Researcher: The target is a barstar family protein from Quatrionicoccus australiensis, and the binder is a nanobody.

Target sequence: MPQHAPKKSLASGLFHFLPVDRPGIEKIARQHGSRLLAVDLGHAGSRELVLHTLGQALAFPDWYGANFDALHDCLADEEWRGKCGSIVLISGLTTLRKTDPDAYTTLLEVLSSAAHIADAKHPLWLLLDAPAPGASPLPVA

Starting nanobody, numbered sequentially along the chain rather than by an antibody scheme: EVQLVESGGGLVQAGESLRLSCAASGSISGFFSTGWYRQPPGKQREGVAAIYRSDETSYAESVKGRFAISKANAKNTVYLQMNSLRPEDTAVYYCKVTDPYALYWGQGTQVTVSS

Computed backbone of the complex, before any changes:
């Protein structure tokens, strides 16, 4: 049994995870029936690239305005999160942090706020592959 | 808690215009987004238009060029000007707002466009 298994109950939030956590995250997604999405932002060094990549990877609807408020609105939408919620693995934010730190800060605020809004019936688990402001360590059961 | 009240719906003929209003019980200046959605008879609710804190707007392709969203912060009201209405615009129209704490929906207002 891995020492860092993720918490079995799915609670909305912005967290960071370790490589050892990935098998447990996948298991929890299957057990809860939650949608598991992954997006790699390692190529995205600008506000525009991050917002475009997220819209594509997360399959936002065609009225997605590709700005930070639109990102927040889509993540906050329980219809998008689905009946059993969504788990989103986000990697590669170091690039944005280095090249556009204001956009990095805004992105984290949006992710944190959207996860805070998510209710227990349609949870949103936003998981970063590295520590970041506002991202707590993934809870361990 | 924010309450939203839509008004301005009704029965009109194709080609006519309507202006919908959504009055909020509190300040709208802090909302991340304010938008209009519609639910046609027997179909899923779909996005129509949104206006963001930056005053950027976005529109569904089916209404682009015919509908215009705006807000009046001093009146805590969001508007949807609907021109050149078509029978397929028939729907219940809902106001939605999103702030840092929650997402809020209005009760809806019926728009019916007859040929």
């Amino acid at each position: 049994m891995p020492q860092h298994a993720p918490k079995k109950s799915l609670a909305s939030g912005l967290f960071h995870f370790l490589p050892v956590d990935r098998p447990g995250i996948e298991k929890i997604a299957r057990q809860h029936g939650s949608r598991l999405l992954a997006v790699d932002l390692g190529h995205a060094g600008s506000r525009e690239l991050v917002l475009h990549t997220l819209g594509q990877a997360l399959a936002f609807p065609d009225w997605y305005g590709a700005n930070f408020d639109a990102l927040h609105d889509c993540l906050a939408d329980e219809e998008w999160r689905g009946k059993c919620g969504s788990i989103v693995l986000i990697s590669g934010l170091t690039t944005l942090r280095k090249t556009d730190p204001d956009a990095y800060t805004t992105l984290l605020e949006v992710l944190s706020s959207a996860a805070h809004i998510a209710d227990a019936k349609h949870p949103l688990w936003l998981l970063l592959d590295a520590p970041a402001p506002g991202a707590s360590p993934l809870p361990v059961a | 808690e924010v309450q939203l009240v839509e008004s301005g719906g009704g029965l009109v003929q194709a080609g006519e215009s309507l202006r919908l209003s959504c009055a909020a019980s509190g300040s709208i200046s802090g909302f991340f987004s304010t938008g209009w959605y519609r639910q046609p008879p027997g179909k899923q609710r779909e996005g129509v238009a949104a206006i963001y804190r930056s005053d950027e707007t976005s529109y569904a392709e089916s209404v682009k060029g015919r509908f215009a969203i705006s807000k009046a912060n001093a009146k805590n009201t969001v508007y949807l000007q609907m021109n050149s209405l078509r029978p397929e615009d028939t729907a219940v129209y809902y106001c939605k707002v999103t702030d840092p704490y929650a997402l809020y929906w209005g009760q809806g207002t019926q728009v019916t466009v007859s040929s």

What is the site like?

Modeller: It is acidic and largely helical. The target's helices supply D69, A70, H72, D73, A76, E78, E79, S113, H116 and I117, and its loops add D62, W63, G65, N67 and D77. Every structure and binding outcome discussed here is a computational prediction, not a measurement.

Researcher: With the starting nanobody as the reference, what do E56Q in CDR2 and T98R in CDR3 do?

Modeller: They give a predicted gain, and this mutant becomes the reference. T98 hydrogen-bonds to target D73, whereas the longer, positive arginine forms salt bridges with D69 and D73 and hydrogen-bonds to H72 and the D69 backbone. Binder Q56 keeps the hydrogen bond to target N67 and adds the G65 backbone. Arginine plausibly suits this acidic patch, but either mutation could be responsible.

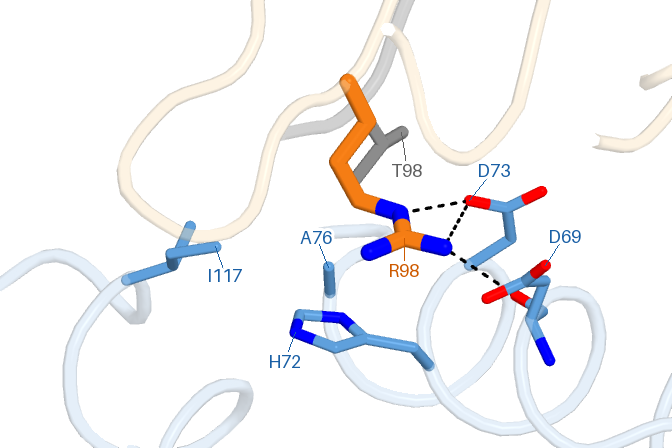
T98R beside target D69, H72 and D73, with the old side chain gray, the new one orange and target residues blue. Each close-up shows one of several predicted models, with close polar atoms joined by dashes; a bond that most other predictions lack is treated as absent in the text.

Researcher: What about Y59R in CDR2 with R98Y?

Modeller: That mutant is predicted to bind far more weakly. Binder Y59 only grazes target D62 and W63, so losing the salt bridges of R98 is the likelier cause. The mutant cannot be placed reliably, leaving its contacts unknown.

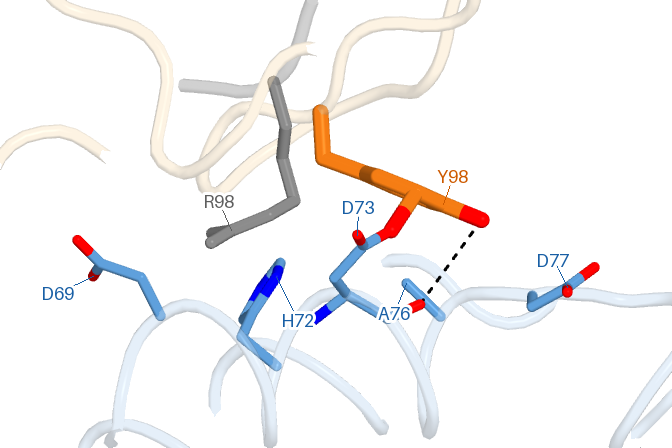
R98Y with target D69, H72, D73, A76 and D77.

Researcher: And F32L in CDR1, R53T in CDR2 and R98Q together?

Modeller: The calculation strongly disfavors them and finds no dependable arrangement. In the reference, binder F32 lies at the edge of target D69, while both arginines form salt bridges with it. Neutral replacements probably give up that charge pairing.

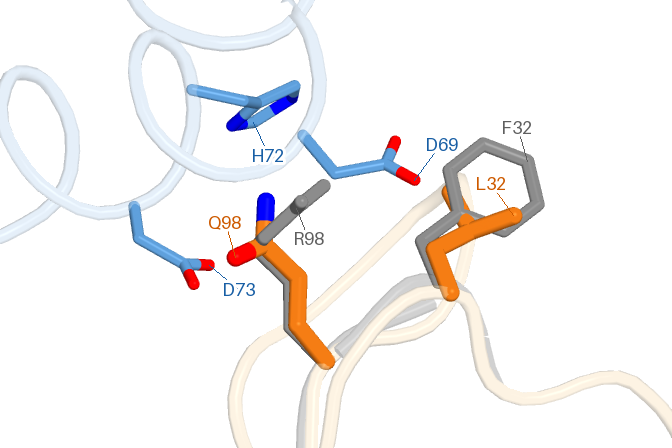
R98Q and F32L laid onto the earlier design's pose, near target D69, H72 and D73.

Researcher: How do A102I and L103I in CDR3 fare?

Modeller: This mutant outperforms the reference in silico and replaces it. Binder residue 102 still just brushes target I117, and 103 still rests against it. The backbone hydrogen bond of binder P100 moves from target S113 to H72, and binder R98 loses its salt bridge to D69. The beta-branched isoleucines may reseat the loop, though the contacts do not clearly explain the gain.

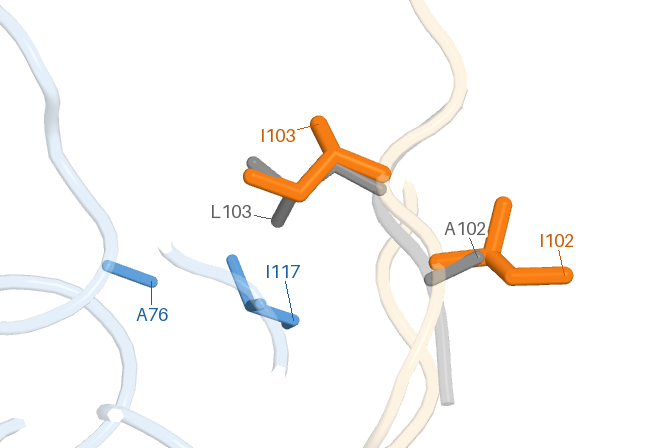
L103I and A102I beside target A76 and I117.

Researcher: From there, what happens with Y52G in CDR2 and I102V?

Modeller: A large predicted loss, with no trustworthy placement. The binder's Y52 ring lies against target N67, D69 and A70, and glycine has no side chain to cover them. That probably matters more than shortening I102, which hardly reaches the target.

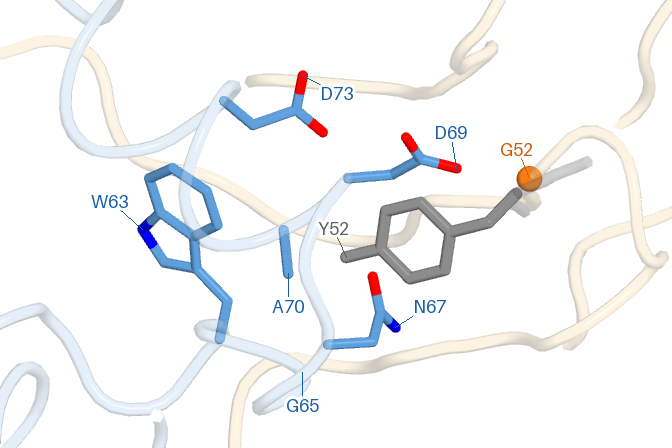
Y52G laid onto the earlier design's pose, with target N67, D69 and A70.

Researcher: Suppose the mutations are Y52W and, in CDR3, Y101H?

Modeller: The mutant is predicted to bind worse. Tryptophan keeps target D69 and A70, reaches W63 and G65 and hydrogen-bonds to D73, but leaves N67. Histidine trades the tyrosine's packing against target H116 for a hydrogen bond to S113, and binder P100 loses its bond to H72. The new contacts apparently do not repay those lost.

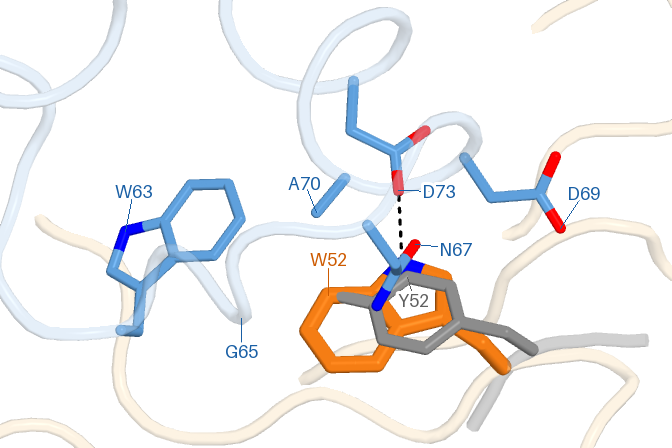
Y52W among target W63, G65, N67, D69, A70 and D73.

Researcher: What do P100T and Y101L do?

Modeller: They underperform badly in silico, and the binding geometry is unresolved. Proline restrains the backbone that bonds to target H72, and tyrosine sets a ring against H116. A looser loop or the missing ring could each be costly.

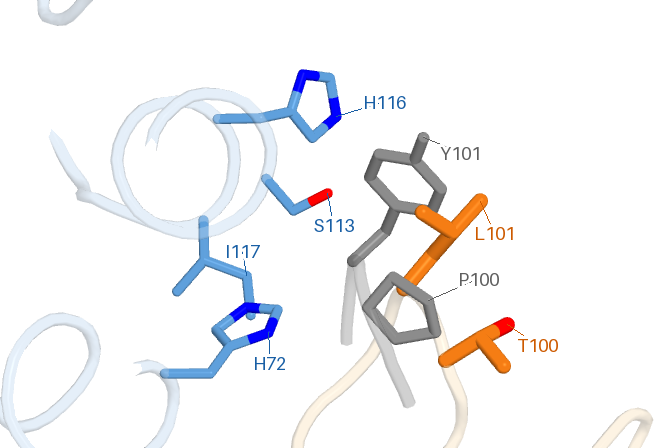
Y101L and P100T laid onto the earlier design's pose, near target H72, S113 and H116.

Researcher: And Y52H with Y101G?

Modeller: Predicted binding is much weaker, without a reliable model of the complex. Histidine offers a smaller, more polar ring to target N67, D69 and A70, while glycine removes the ring beside H116. Both patches presumably lose packing.

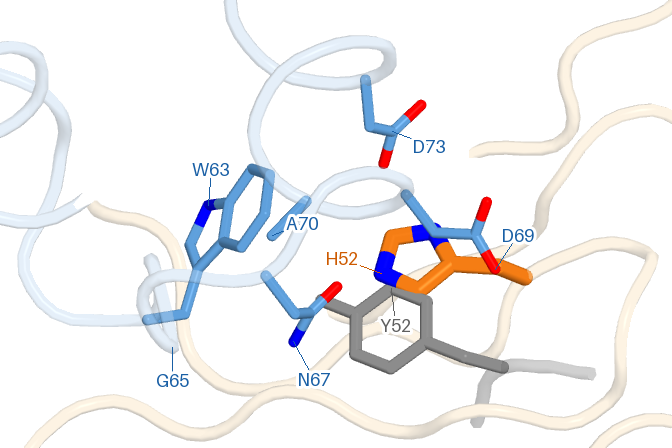
Y52H near target N67, D69 and A70.

Researcher: How about S33I in CDR1 with P100R?

Modeller: The pair is strongly disfavored by the calculation, and its position on the target is uncertain. Isoleucine cannot reproduce the serine's hydrogen bond to target D73 and may crowd that carboxylate. Arginine also replaces the proline beside target H72, so the effects cannot be separated.

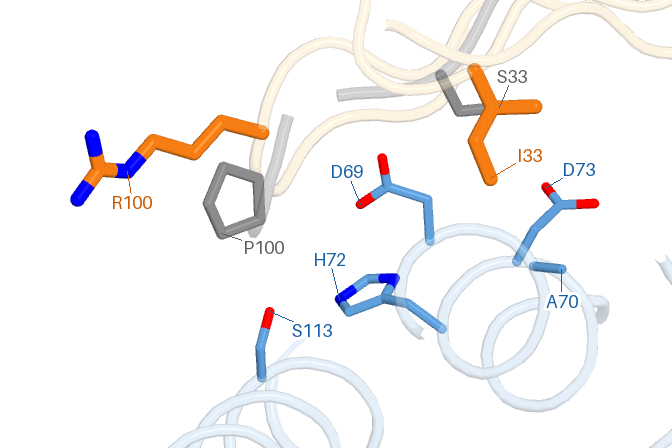
S33I and P100R with target D69, H72, D73 and S113.

Researcher: What comes of R98Y with Y101K?

Modeller: A large predicted loss. Binder Y98 hydrogen-bonds to target D73 and lies against it and A76, but lacks the arginine's salt bridge and its bonds to D69 and H72. Binder K101 leaves target H116 and merely skims I117. The framework's Q44 and R45 also lose contacts with target E79, suggesting a disturbance beyond CDR3.

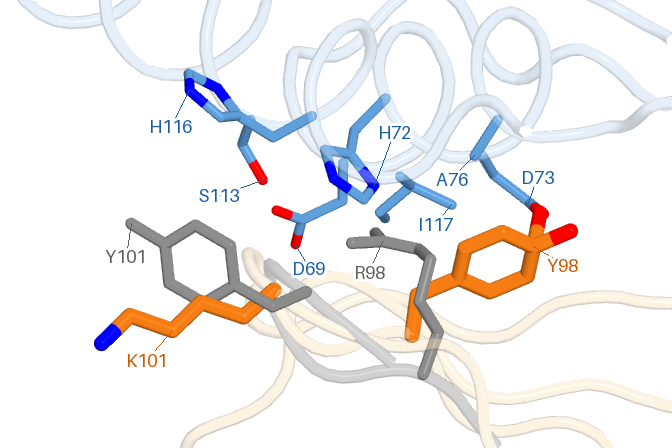
R98Y and Y101K with target D69, H72, D73, H116 and I117.

Researcher: And Y52E with P100K?

Modeller: That mutant is predicted to bind far worse, and no convincing complex emerges. Glutamate would replace an aromatic ring with negative charge beside target D69, where repulsion is plausible. The lysine's effect near target H72 is unknown.

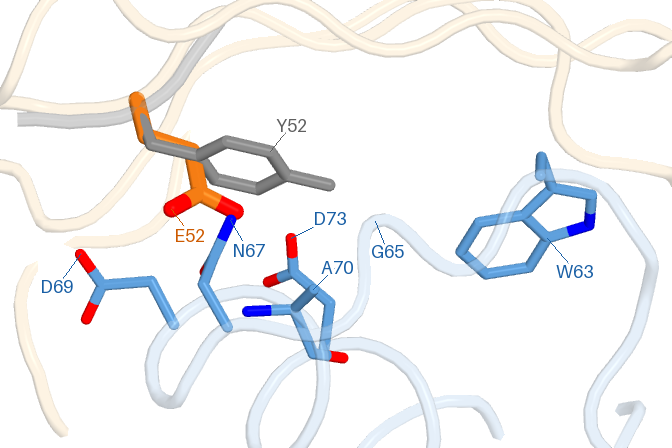
Y52E laid onto the earlier design's pose, near target N67, D69 and D73.

Researcher: What does P100R do alongside I103V?

Modeller: The combination underperforms by a wide margin in silico. Binder R100 lacks the backbone bond to target H72 and makes only glancing contact, while the shorter V103 loses its hold on target I117. Binder R98 regains its salt bridge to D69, which seems insufficient to compensate.

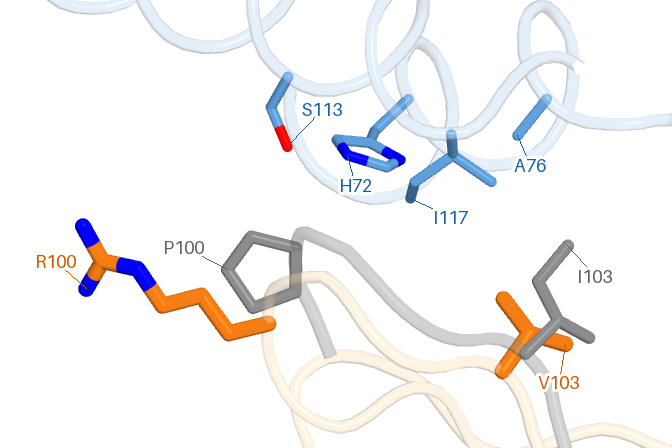
P100R and I103V beside target H72, A76, S113 and I117.

Researcher: How does P100E with Y101K compare?

Modeller: It is predicted to bind more weakly. Both new side chains settle against target I117, replacing the contacts with H72 and H116, and the nanobody shifts. Binder S54 gains a hydrogen bond to target D69, but framework Q44 and R45 lose their contacts with E79, so the move may cost more than it brings.

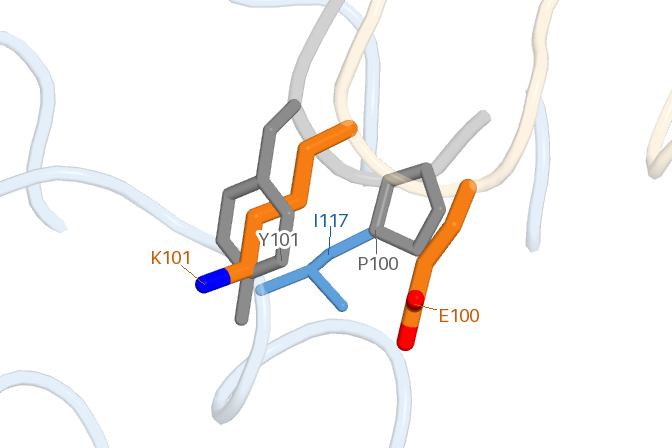
P100E and Y101K beside target I117, with the old binder laid onto the new pose.

Researcher: What about S33Q and R98K?

Modeller: The calculation heavily disfavors them and leaves the interface undefined. In the reference, both positions engage target D73. Lysine keeps the charge but lacks arginine's flat, hydrogen-bonding guanidinium group, and glutamine may be too long for the serine's place. Either could explain the result.

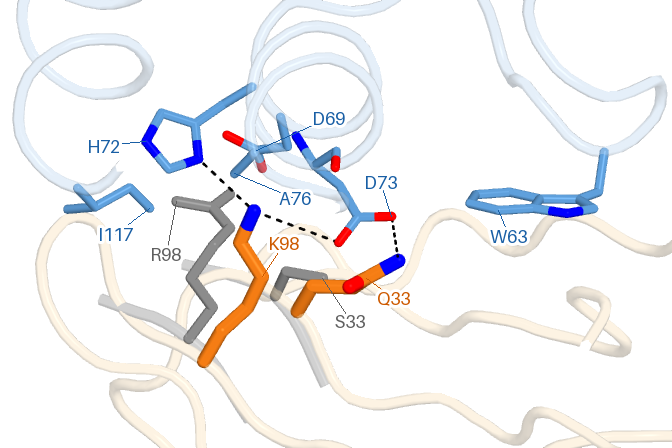
R98K and S33Q with target D69, H72 and D73.

Researcher: And F32L with Y101W?

Modeller: They bring a large predicted loss. Binder residue 32 remains marginal to target D69, and tryptophan lies against S113 as well as H116. Binder Y52 loses its packing against target N67, but these modest changes do not explain so large a drop.

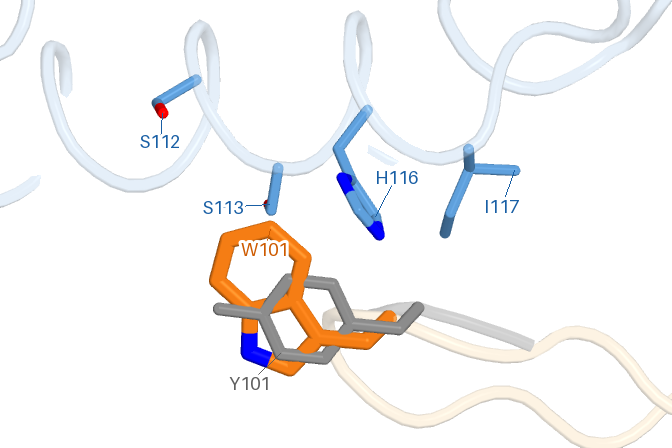
Y101W near target S112, S113, H116 and I117.

Researcher: What is the effect of K96N and R98E in CDR3?

Modeller: Predicted binding is far worse, with no credible placement. Binder K96 and R98 both form salt bridges with target D73. Neutralizing one and reversing the other probably turns attraction into repulsion.

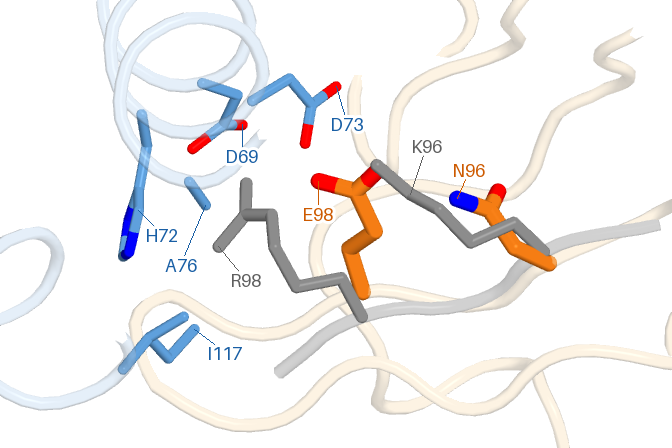
R98E and K96N laid onto the earlier design's pose, near target D69, H72 and D73.

Researcher: How do Q56E, D99N and P100R fare together?

Modeller: This mutant is predicted to bind more tightly and becomes the reference. The restored E56 keeps the hydrogen bond to target N67 but loses G65. In CDR3, residue 99 goes from faint contact with target I117 to nothing consistent, and R100 retains the backbone bond to H72. The contacts do not explain the gain, though a more positive CDR3 may suit the acidic surface. Since P100R also appears in disfavored mutants, any benefit seems to depend on the accompanying mutations.

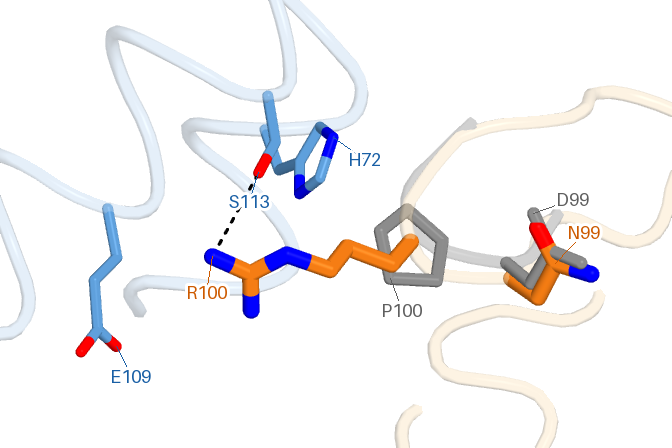
P100R and D99N with target H72, E109 and S113.

Researcher: What do S33N and R53Y do to that reference?

Modeller: The mutant underperforms severely in silico. Asparagine still hydrogen-bonds to target D73 and adds packing against it and D69, but tyrosine gives up the D69 salt bridge and finds no stable partner. Binder R100 also loses its bond to target H72. Lost charge pairing, crowding at 33, or both may be responsible.

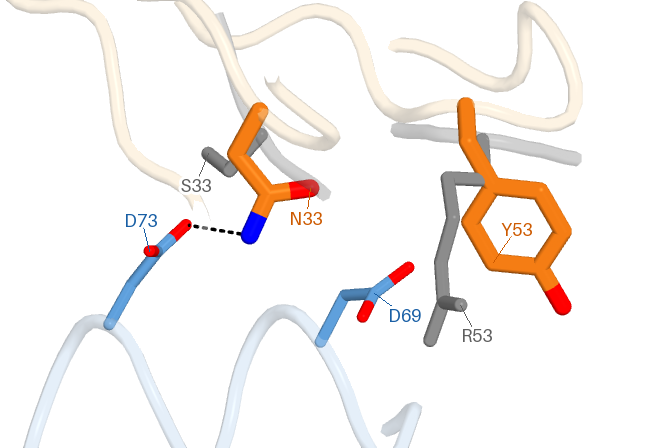
S33N and R53Y beside target D69 and D73.

Researcher: Which design comes out best overall?

Modeller: The one carrying T98R, D99N, P100R, A102I and L103I, all in CDR3. It is predicted to bind far better than the start, with a confidently modelled interface.

Its sequence: EVQLVESGGGLVQAGESLRLSCAASGSISGFFSTGWYRQPPGKQREGVAAIYRSDETSYAESVKGRFAISKANAKNTVYLQMNSLRPEDTAVYYCKVRNRYIIYWGQGTQVTVSS

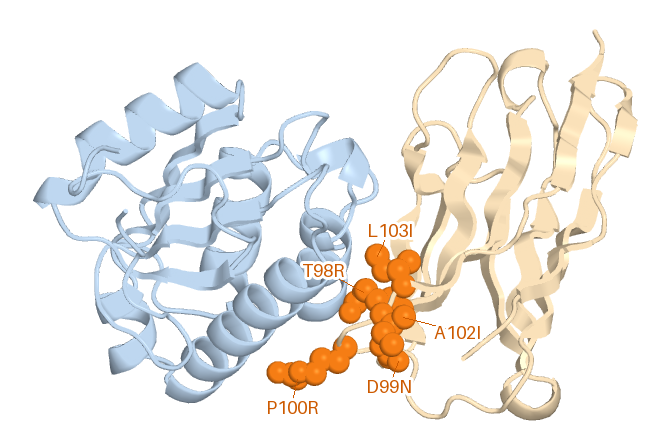
The whole final complex, with the target pale blue, the binder pale orange and side chains that differ from the start as orange spheres.

Researcher: So what does this target want from a binder?

Modeller: The predictions favor positive side chains facing its aspartates: binder R53 at target D69, and K96 and R98 at D73, with the small S33 adding a hydrogen bond. They favor tyrosine at binder 52, over target N67, D69 and A70, and at 101, against S113 and H116. Isoleucine at 103 covers target A76 and I117, while the backbone at 100 bonds to H72. Around this core, binder E56 meets target N67, Y37 and S58 meet W63, and Q44 and R45 engage the acidic stretch from D77 to E79.

The predictions argue against removing those positive charges, enlarging residue 33, replacing either tyrosine at 52 or 101, or shortening residue 103. Because every mutant combines mutations, each preference remains an inference.